# Designing a nanobody against a CASPASE and TPR Repeat-Associated protein

The target is the CASPASE and TPR Repeat-Associated C-terminal domain-containing protein from Micrococcaceae.

Target sequence: MDNETTATEDRLRAMLENVRTATANTRQAMDSPGDENWVQDGESDAEYLRGIQRDTIARLEATARDIEALLAQRLDG

Starting nanobody, numbered sequentially along the chain: QLQLVESGGGLVQAGGSMRLSCAASRNIGNYLVGWHRQAPGKQRELVAKIIRERPNYADSVKGRFTISRDNTKNTVYLQMNSLKVEDTAVYYCAARDVLTLEDYWGQGTQVTVSS

In silico complex, binder last:
Amino acid sequence: MDNETTATEDRLRAMLENVRTATANTRQAMDSPGDENWVQDGESDAEYLRGIQRDTIARLEATARDIEALLAQRLDG
Amino acid sequence: QLQLVESGGGLVQAGGSMRLSCAASRNIGNYLVGWHRQAPGKQRELVAKIIRERPNYADSVKGRFTISRDNTKNTVYLQMNSLKVEDTAVYYCAARDVLTLEDYWGQGTQVTVSS
Repeated sequence: MDNETTATEDRLRAMLENVRTATANTRQAMDSPGDENWVQDGESDAEYLRGIQRDTIARLEATARDIEALLAQRLDG
Repeated sequence: QLQLVESGGGLVQAGGSMRLSCAASRNIGNYLVGWHRQAPGKQRELVAKIIRERPNYADSVKGRFTISRDNTKNTVYLQMNSLKVEDTAVYYCAARDVLTLEDYWGQGTQVTVSS
């Protein structure tokens, strides 16, 4: 029976879609203008936040590659 | 979605202390979190914020207020010391997803400082 194999593939594909969506949303946010609601006395966290966003995108892209590799292995088997 | 619930507000005499808490519905480690306040007839203002371990404060509260968080309890705190009548406001817990820049707001808690 392939029910557990199909469910695992479906879960991996859902995870991949979620990771790709999170990556796209983060990239879109990096292009957005600054927001004064979070600025105190002229100080901005923009450079610090962009560093976090870049690091997170790198991790998400690595996760997507791992999931893609797992899916590719299952198709070969 | 992230839900934020404030507690700890109330009536306090000038010179006194009060601690506000903000319970988050999930892990807030990747959020910029902070407290805003709005006094009657005034614009809402950012009082304190913290991202990771980096706090920042409005000049009007530096040395008197301390923001902190406990990620194991998904909770943000604002310790307010040496309170002044001018600190009277509704205090809002807020969080910004640092990845999407989406903002989440609590319902607010009233802080009243009497002379």

All structures and binding effects here are computed predictions that only experiments could confirm.

## CDR2 and CDR3 on the target's loop and helices

Q: What happens when the binder's CDR2 takes the change Asn56 to Val?

A: It is predicted to be neutral, and the starting design remains the parent. Asn56 rests against target Gln40. The valine design cannot be placed reliably, so its contacts are unknown.

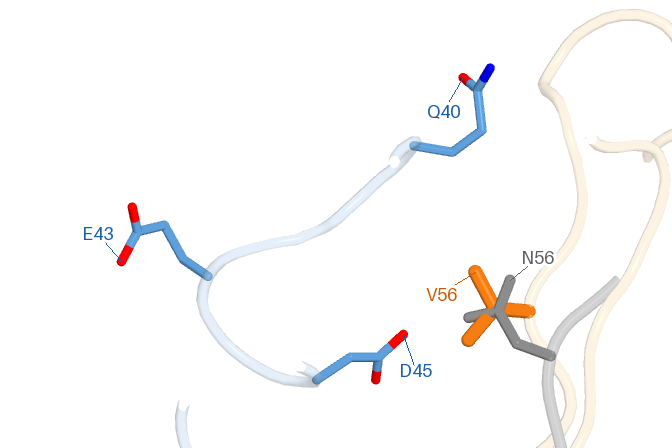
Asn56 to Val, with the old side chain gray, the new one orange, and target Gln40, Glu43 and Asp45 blue. Dashes in these pictures mark polar contacts in a single prediction; the discussion ignores those that don't recur across predictions.

Q: How does Leu32 to Ile in CDR1 fare together with Ala94 to Trp and Leu99 to Asn in CDR3?

A: The design ranks better and becomes the parent. The binder shifts: residues 32 and 94 leave target Trp38, Ile32 meets target Leu49, and Trp94 finds no consistent partner. Where Leu99 lay against target Thr26 and Thr56, Asn99 hydrogen-bonds to Thr26, backbone to backbone. Framework His36 loses its contacts as CDR2 closes on target Asp45. No single change can be credited here.

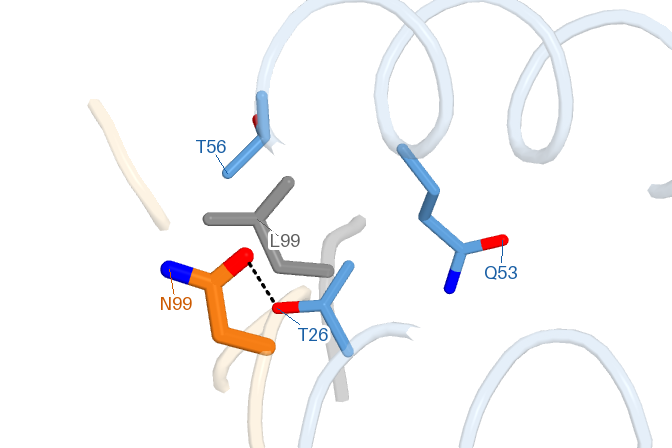
Leu99 to Asn, with target Thr26, Gln53 and Thr56.

Q: What follows from Arg52 to Phe and Arg54 to Met in CDR2?

A: Computed binding goes down sharply, and no dependable pose emerges. In the parent, Arg52 touches target Ile52, while Arg54 forms a salt bridge with target Asp45 and hydrogen-bonds to the nearby backbone. Methionine can do neither, which may contribute.

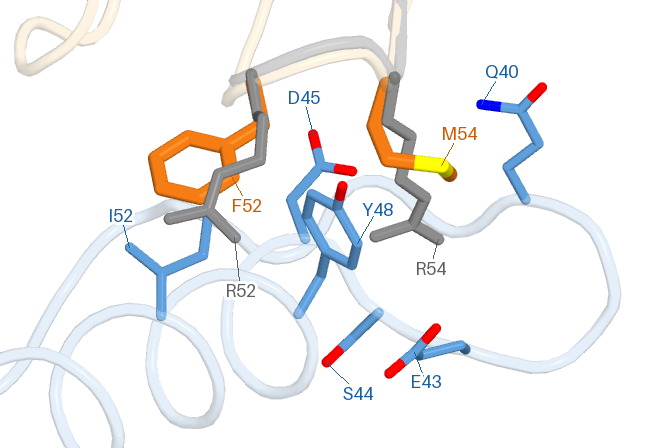
Arg52 to Phe and Arg54 to Met, overlaid on the parent's pose, with target Glu43, Asp45, Tyr48 and Ile52.

Q: What does Leu101 to Asn do in CDR3?

A: It is predicted to be beneficial and is carried forward. Asparagine keeps leucine's contact with target Ala29 and adds a hydrogen bond to its backbone. That plausibly outweighs the bond lost between binder Arg54 and the backbone of target Gln40.

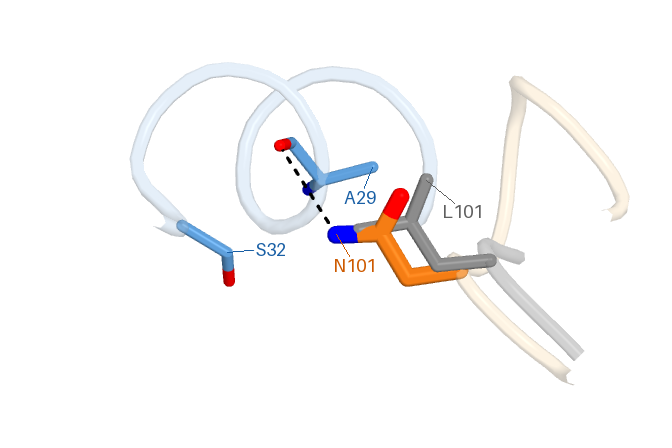
Leu101 to Asn, with target Ala29 and Ser32.

## Around target Asp45 and its helix

Q: How does Ile51 to Leu in CDR2 compare with the parent?

A: It comes out ahead in the prediction and is kept. Isoleucine touches target Asp45 and Tyr48, whereas leucine lies along Tyr48, Leu49 and Ile52, probably a better match for a hydrophobic side chain. Binder Asn56 gains a hydrogen bond to Asp45 and binder Arg54 a salt bridge to target Glu43, although binder Ile32 slips off Leu49.

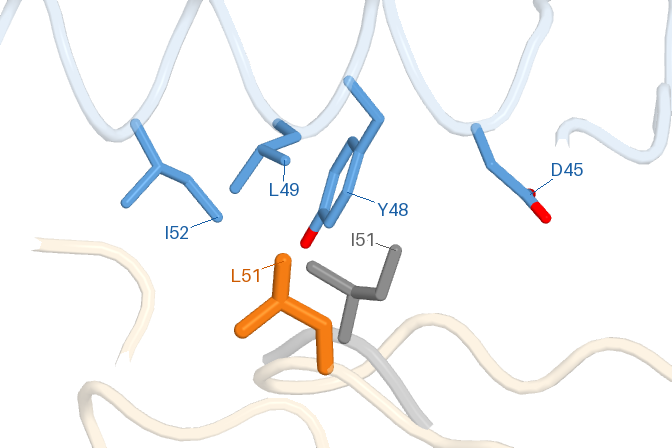
Ile51 to Leu, with target Asp45, Tyr48, Leu49 and Ile52.

Q: What is the effect of Lys49 to Thr, Leu51 to Met and Pro55 to Thr, all in CDR2?

A: The design ranks far worse. Lys49 forms salt bridges with target Asp35 and Asp45, while the short, uncharged threonine holds no lasting contact. Residue 55 loses its backbone hydrogen bond to target Gln40. Met51 keeps leucine's partners, so the other changes seem likelier causes.

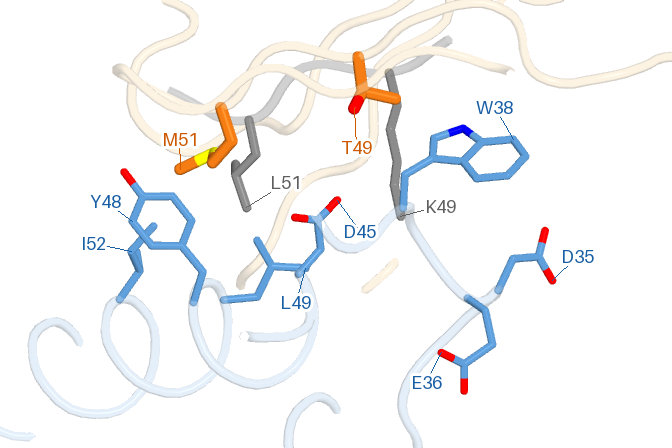
Lys49 to Thr and Leu51 to Met, with target Asp35, Trp38, Asp45, Tyr48 and Ile52.

Q: What does Asn56 to Val do in the current parent?

A: It is predicted to be strongly deleterious, and its pose is uncertain. Asn56 now touches target Trp38 and hydrogen-bonds to target Asp45, a bond that valine's side chain cannot make. This new role may explain why a once neutral change is now costly.

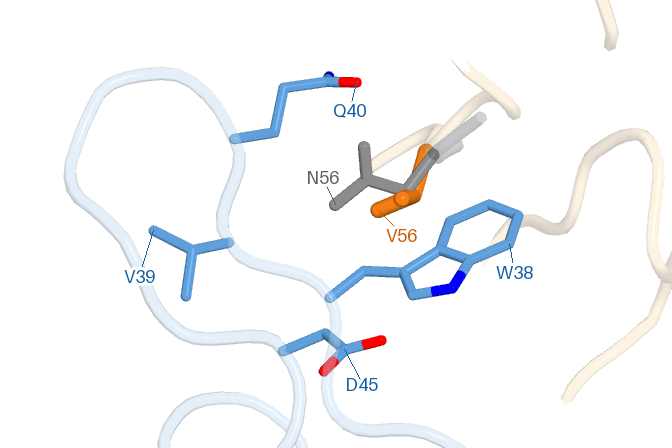
Asn56 to Val, with target Trp38, Val39, Gln40 and Asp45.

Q: What about Ile32 to His in CDR1, with Arg54 to Gln and Tyr57 to Trp in CDR2?

A: The design falls far behind in the prediction and cannot be positioned with confidence. Ile32 and Tyr57 only graze the target in the parent, but Arg54 pairs with target Glu43 and Asp45. Losing its charge is a plausible cause, though not an isolated one.

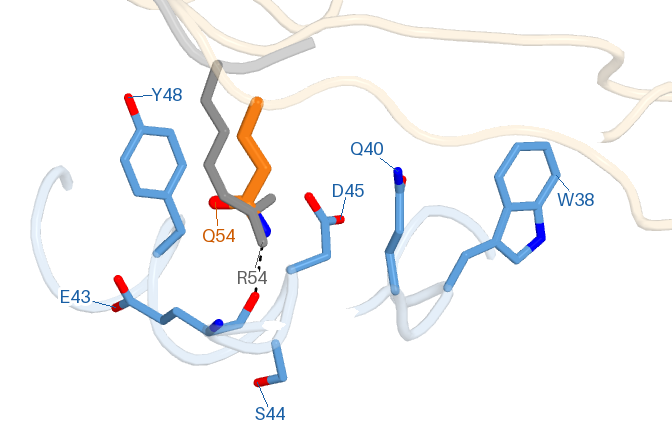
Arg54 to Gln, with target Glu43, Asp45 and Tyr48.

Q: How do Pro55 to Gln and Asn56 to Tyr in CDR2 fare alongside Asn101 to Leu in CDR3?

A: Computed binding drops steeply. Tyr56 lies against target Trp38, Gln40 and Asp45 without asparagine's hydrogen bond, and Gln55 loses the backbone bond to Gln40. Leu101 still touches target Ala29. Binder Lys49 and Arg54 also lose bonds to the target backbone, suggesting a disturbed polar network.

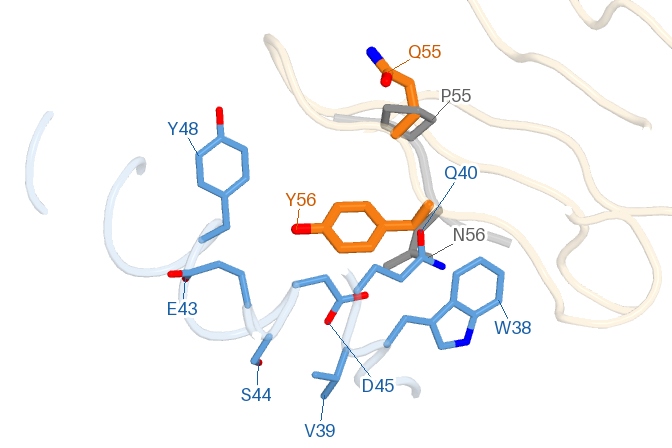
Pro55 to Gln and Asn56 to Tyr, with target Trp38, Gln40 and Asp45.

Q: What results from Arg54 to Tyr in CDR2 and Asn101 to Ala in CDR3?

A: The pair ranks far worse and yields no trustworthy pose. Tyrosine cannot replace arginine's salt bridges to target Glu43 and Asp45, and alanine offers target Ala29 less surface and no amide. Either loss could matter.

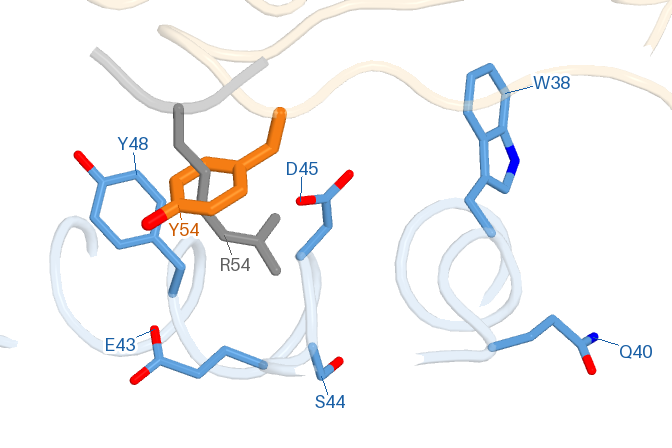
Arg54 to Tyr, with target Glu43, Asp45 and Tyr48.

## Around target Asp35 and Trp38

Q: What happens with Trp94 to Ala alone in CDR3?

A: It is predicted to be strongly deleterious. Trp94 now leans on target Asp35, whereas alanine meets target Trp38 and the binder shifts. Binder Lys49 moves its hydrogen bond from the backbone of target Glu36 to that of Trp38, as in the starting design. Tryptophan's bulk may therefore hold the more favorable pose.

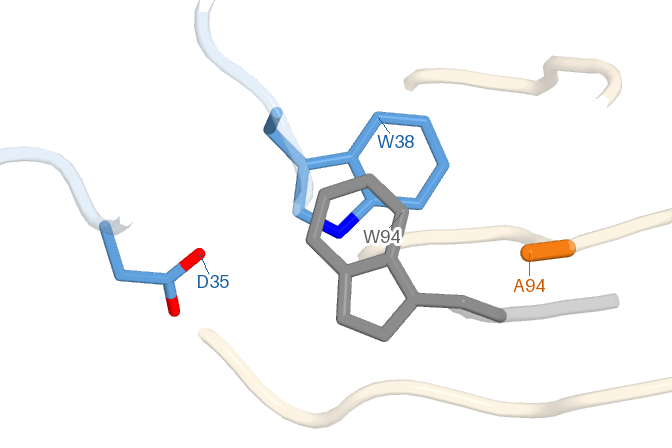
Trp94 to Ala, with target Asp35 and Trp38.

Q: How does Asn56 to Arg fare in CDR2?

A: It ranks far worse. Arginine replaces the hydrogen bond to target Asp45 with salt bridges to Glu43 and Asp45, but binder Leu51 comes away from target Leu49 and Ile52. Fitting in the longer side chain seems to cost more than the charge pairing returns.

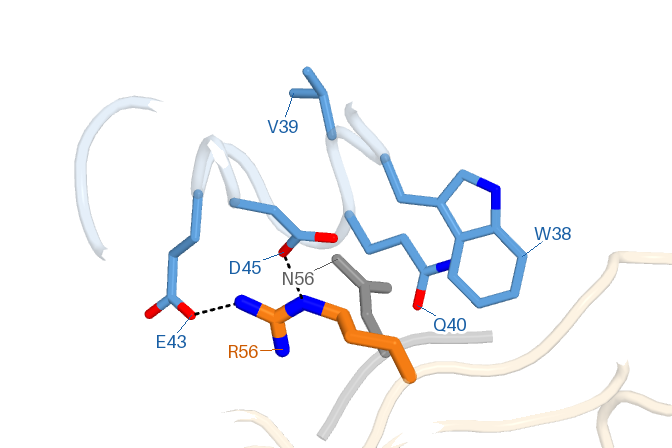
Asn56 to Arg, with target Trp38, Gln40, Glu43 and Asp45.

Q: What does Ile32 to Leu do in CDR1?

A: Computed binding is about unchanged, and the parent keeps Ile32. Isoleucine only brushes target Asp35 and Leu49, and leucine only brushes Asp35, which fits a peripheral position.

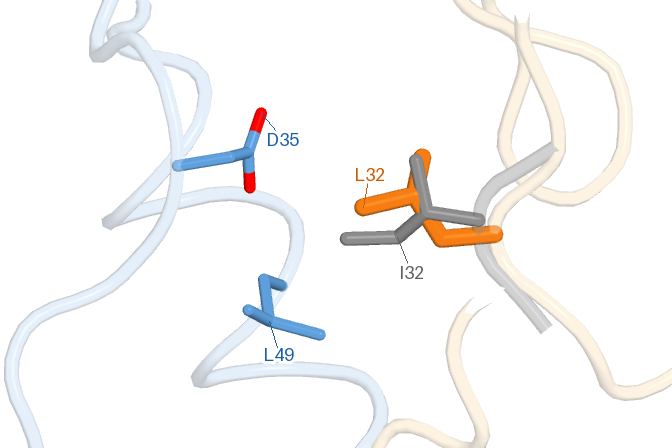
Ile32 to Leu, with target Asp35 and Leu49.

## Along the helices bearing target Thr26 and Ile52

Q: What is the result of Trp94 to Ala, Val98 to Thr and Asn99 to Leu in CDR3?

A: The design comes out far behind in the prediction, with no reliable placement. Threonine adds polarity where Val98 meets target Leu49, and leucine replaces the asparagine lying against target Thr26. Since Trp94 to Ala is very costly alone, the other changes cannot be judged.

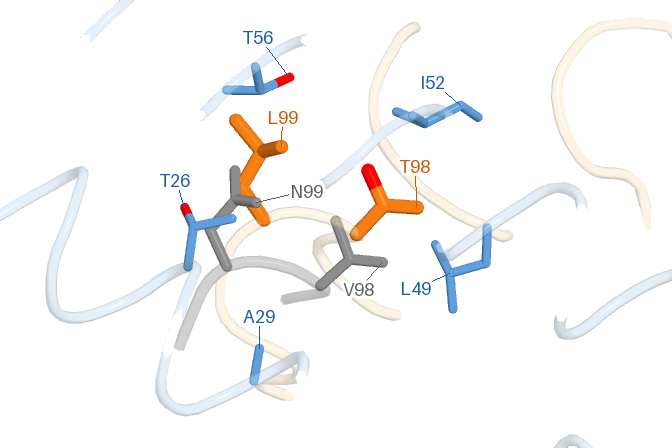
Val98 to Thr and Asn99 to Leu, with target Thr26, Leu49, Ile52 and Thr56.

Q: How does Leu51 to Val in CDR2 compare?

A: Computed binding goes down greatly. The pose is too uncertain to read, but valine may be too short to span target Tyr48, Leu49 and Ile52 as leucine does. Like the less favored isoleucine, it also branches close to the backbone.

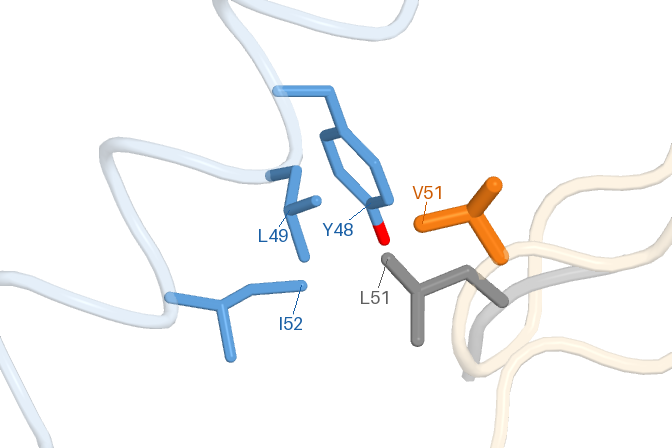
Leu51 to Val, with target Tyr48, Leu49 and Ile52.

Q: What follows from Pro55 to Thr in CDR2 and Asn101 to Gln in CDR3?

A: The design ranks far worse. Gln101 keeps the contact with target Ala29 and hydrogen-bonds to the backbones of Ala29 and Ser32. However, Thr55 loses the bond to target Gln40, binder Asn56 its bond to target Asp45, and binder Leu51 its contact with target Leu49. Proline's rigidity may organize CDR2, though it is not tested alone.

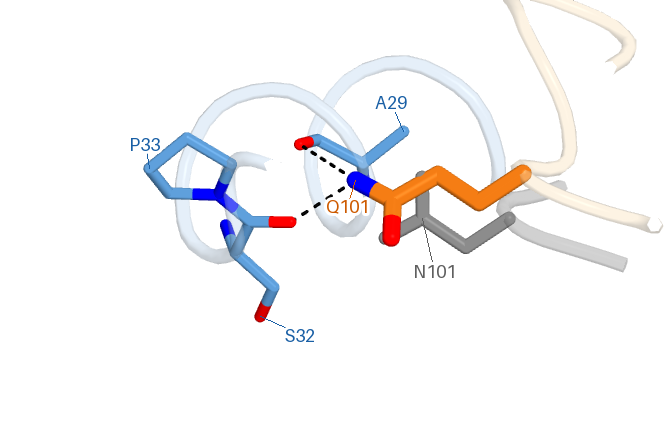
Asn101 to Gln, with target Ala29, Ser32 and Pro33.

Q: What do Ala58 to Lys in CDR2 and Val98 to Ile in CDR3 do together?

A: They are predicted to be beneficial, and both are kept. Lys58 touches target Trp38, as alanine does. Ile98 retains valine's contact with target Leu49 and its backbone hydrogen bond to target Gln53, and also reaches target Ile52. The added hydrophobic contact may help, but the credit cannot be divided.

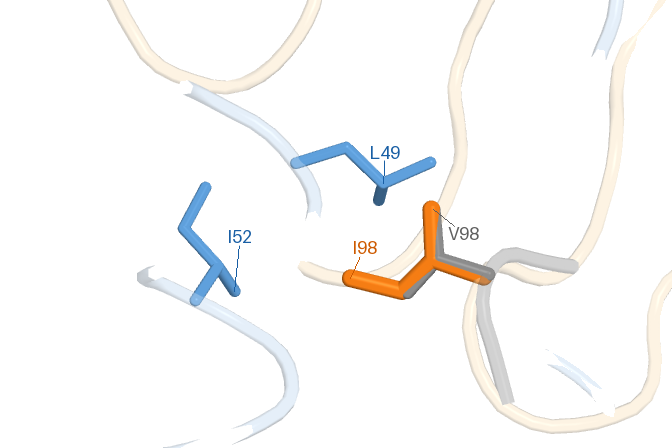
Val98 to Ile, with target Leu49 and Ile52.

## The whole interface

This last design is the best overall, ranking far better than the start, with a confidently predicted interface. It carries Ile32, Leu51, Lys58, Trp94, Ile98, Asn99 and Asn101.

Final sequence: QLQLVESGGGLVQAGGSMRLSCAASRNIGNYIVGWHRQAPGKQRELVAKILRERPNYKDSVKGRFTISRDNTKNTVYLQMNSLKVEDTAVYYCWARDINTNEDYWGQGTQVTVSS

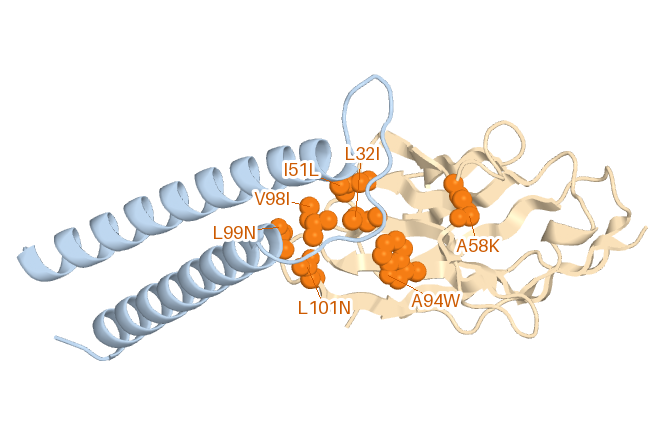
The final complex, with the target pale blue, the binder pale orange, and side chains that differ from the start as orange spheres.

The predictions favor a binder that meets the target's acidic Asp35, Glu43 and Asp45 with positive charges at Lys49 and Arg54 and a compact hydrogen-bond donor at Asn56. The case for those charges, and for Pro55 beside them, rests on contacts and combined changes. The hydrophobic helix face of target Tyr48, Leu49 and Ile52 suits leucine at binder position 51 and an aliphatic side chain such as isoleucine at 98. In CDR3, bulky Trp94 appears to set the pose, while Asn99 and Asn101 offer hydrogen bonds to target Thr26 and Ala29.

The predictions disfavor valine or isoleucine at 51, alanine at 94, and valine or arginine at 56 once that position engages target Asp45. Replacing binder Lys49, Arg54 or Pro55 also looks risky, as does adding a salt bridge or hydrogen bond at the expense of CDR2's existing fit.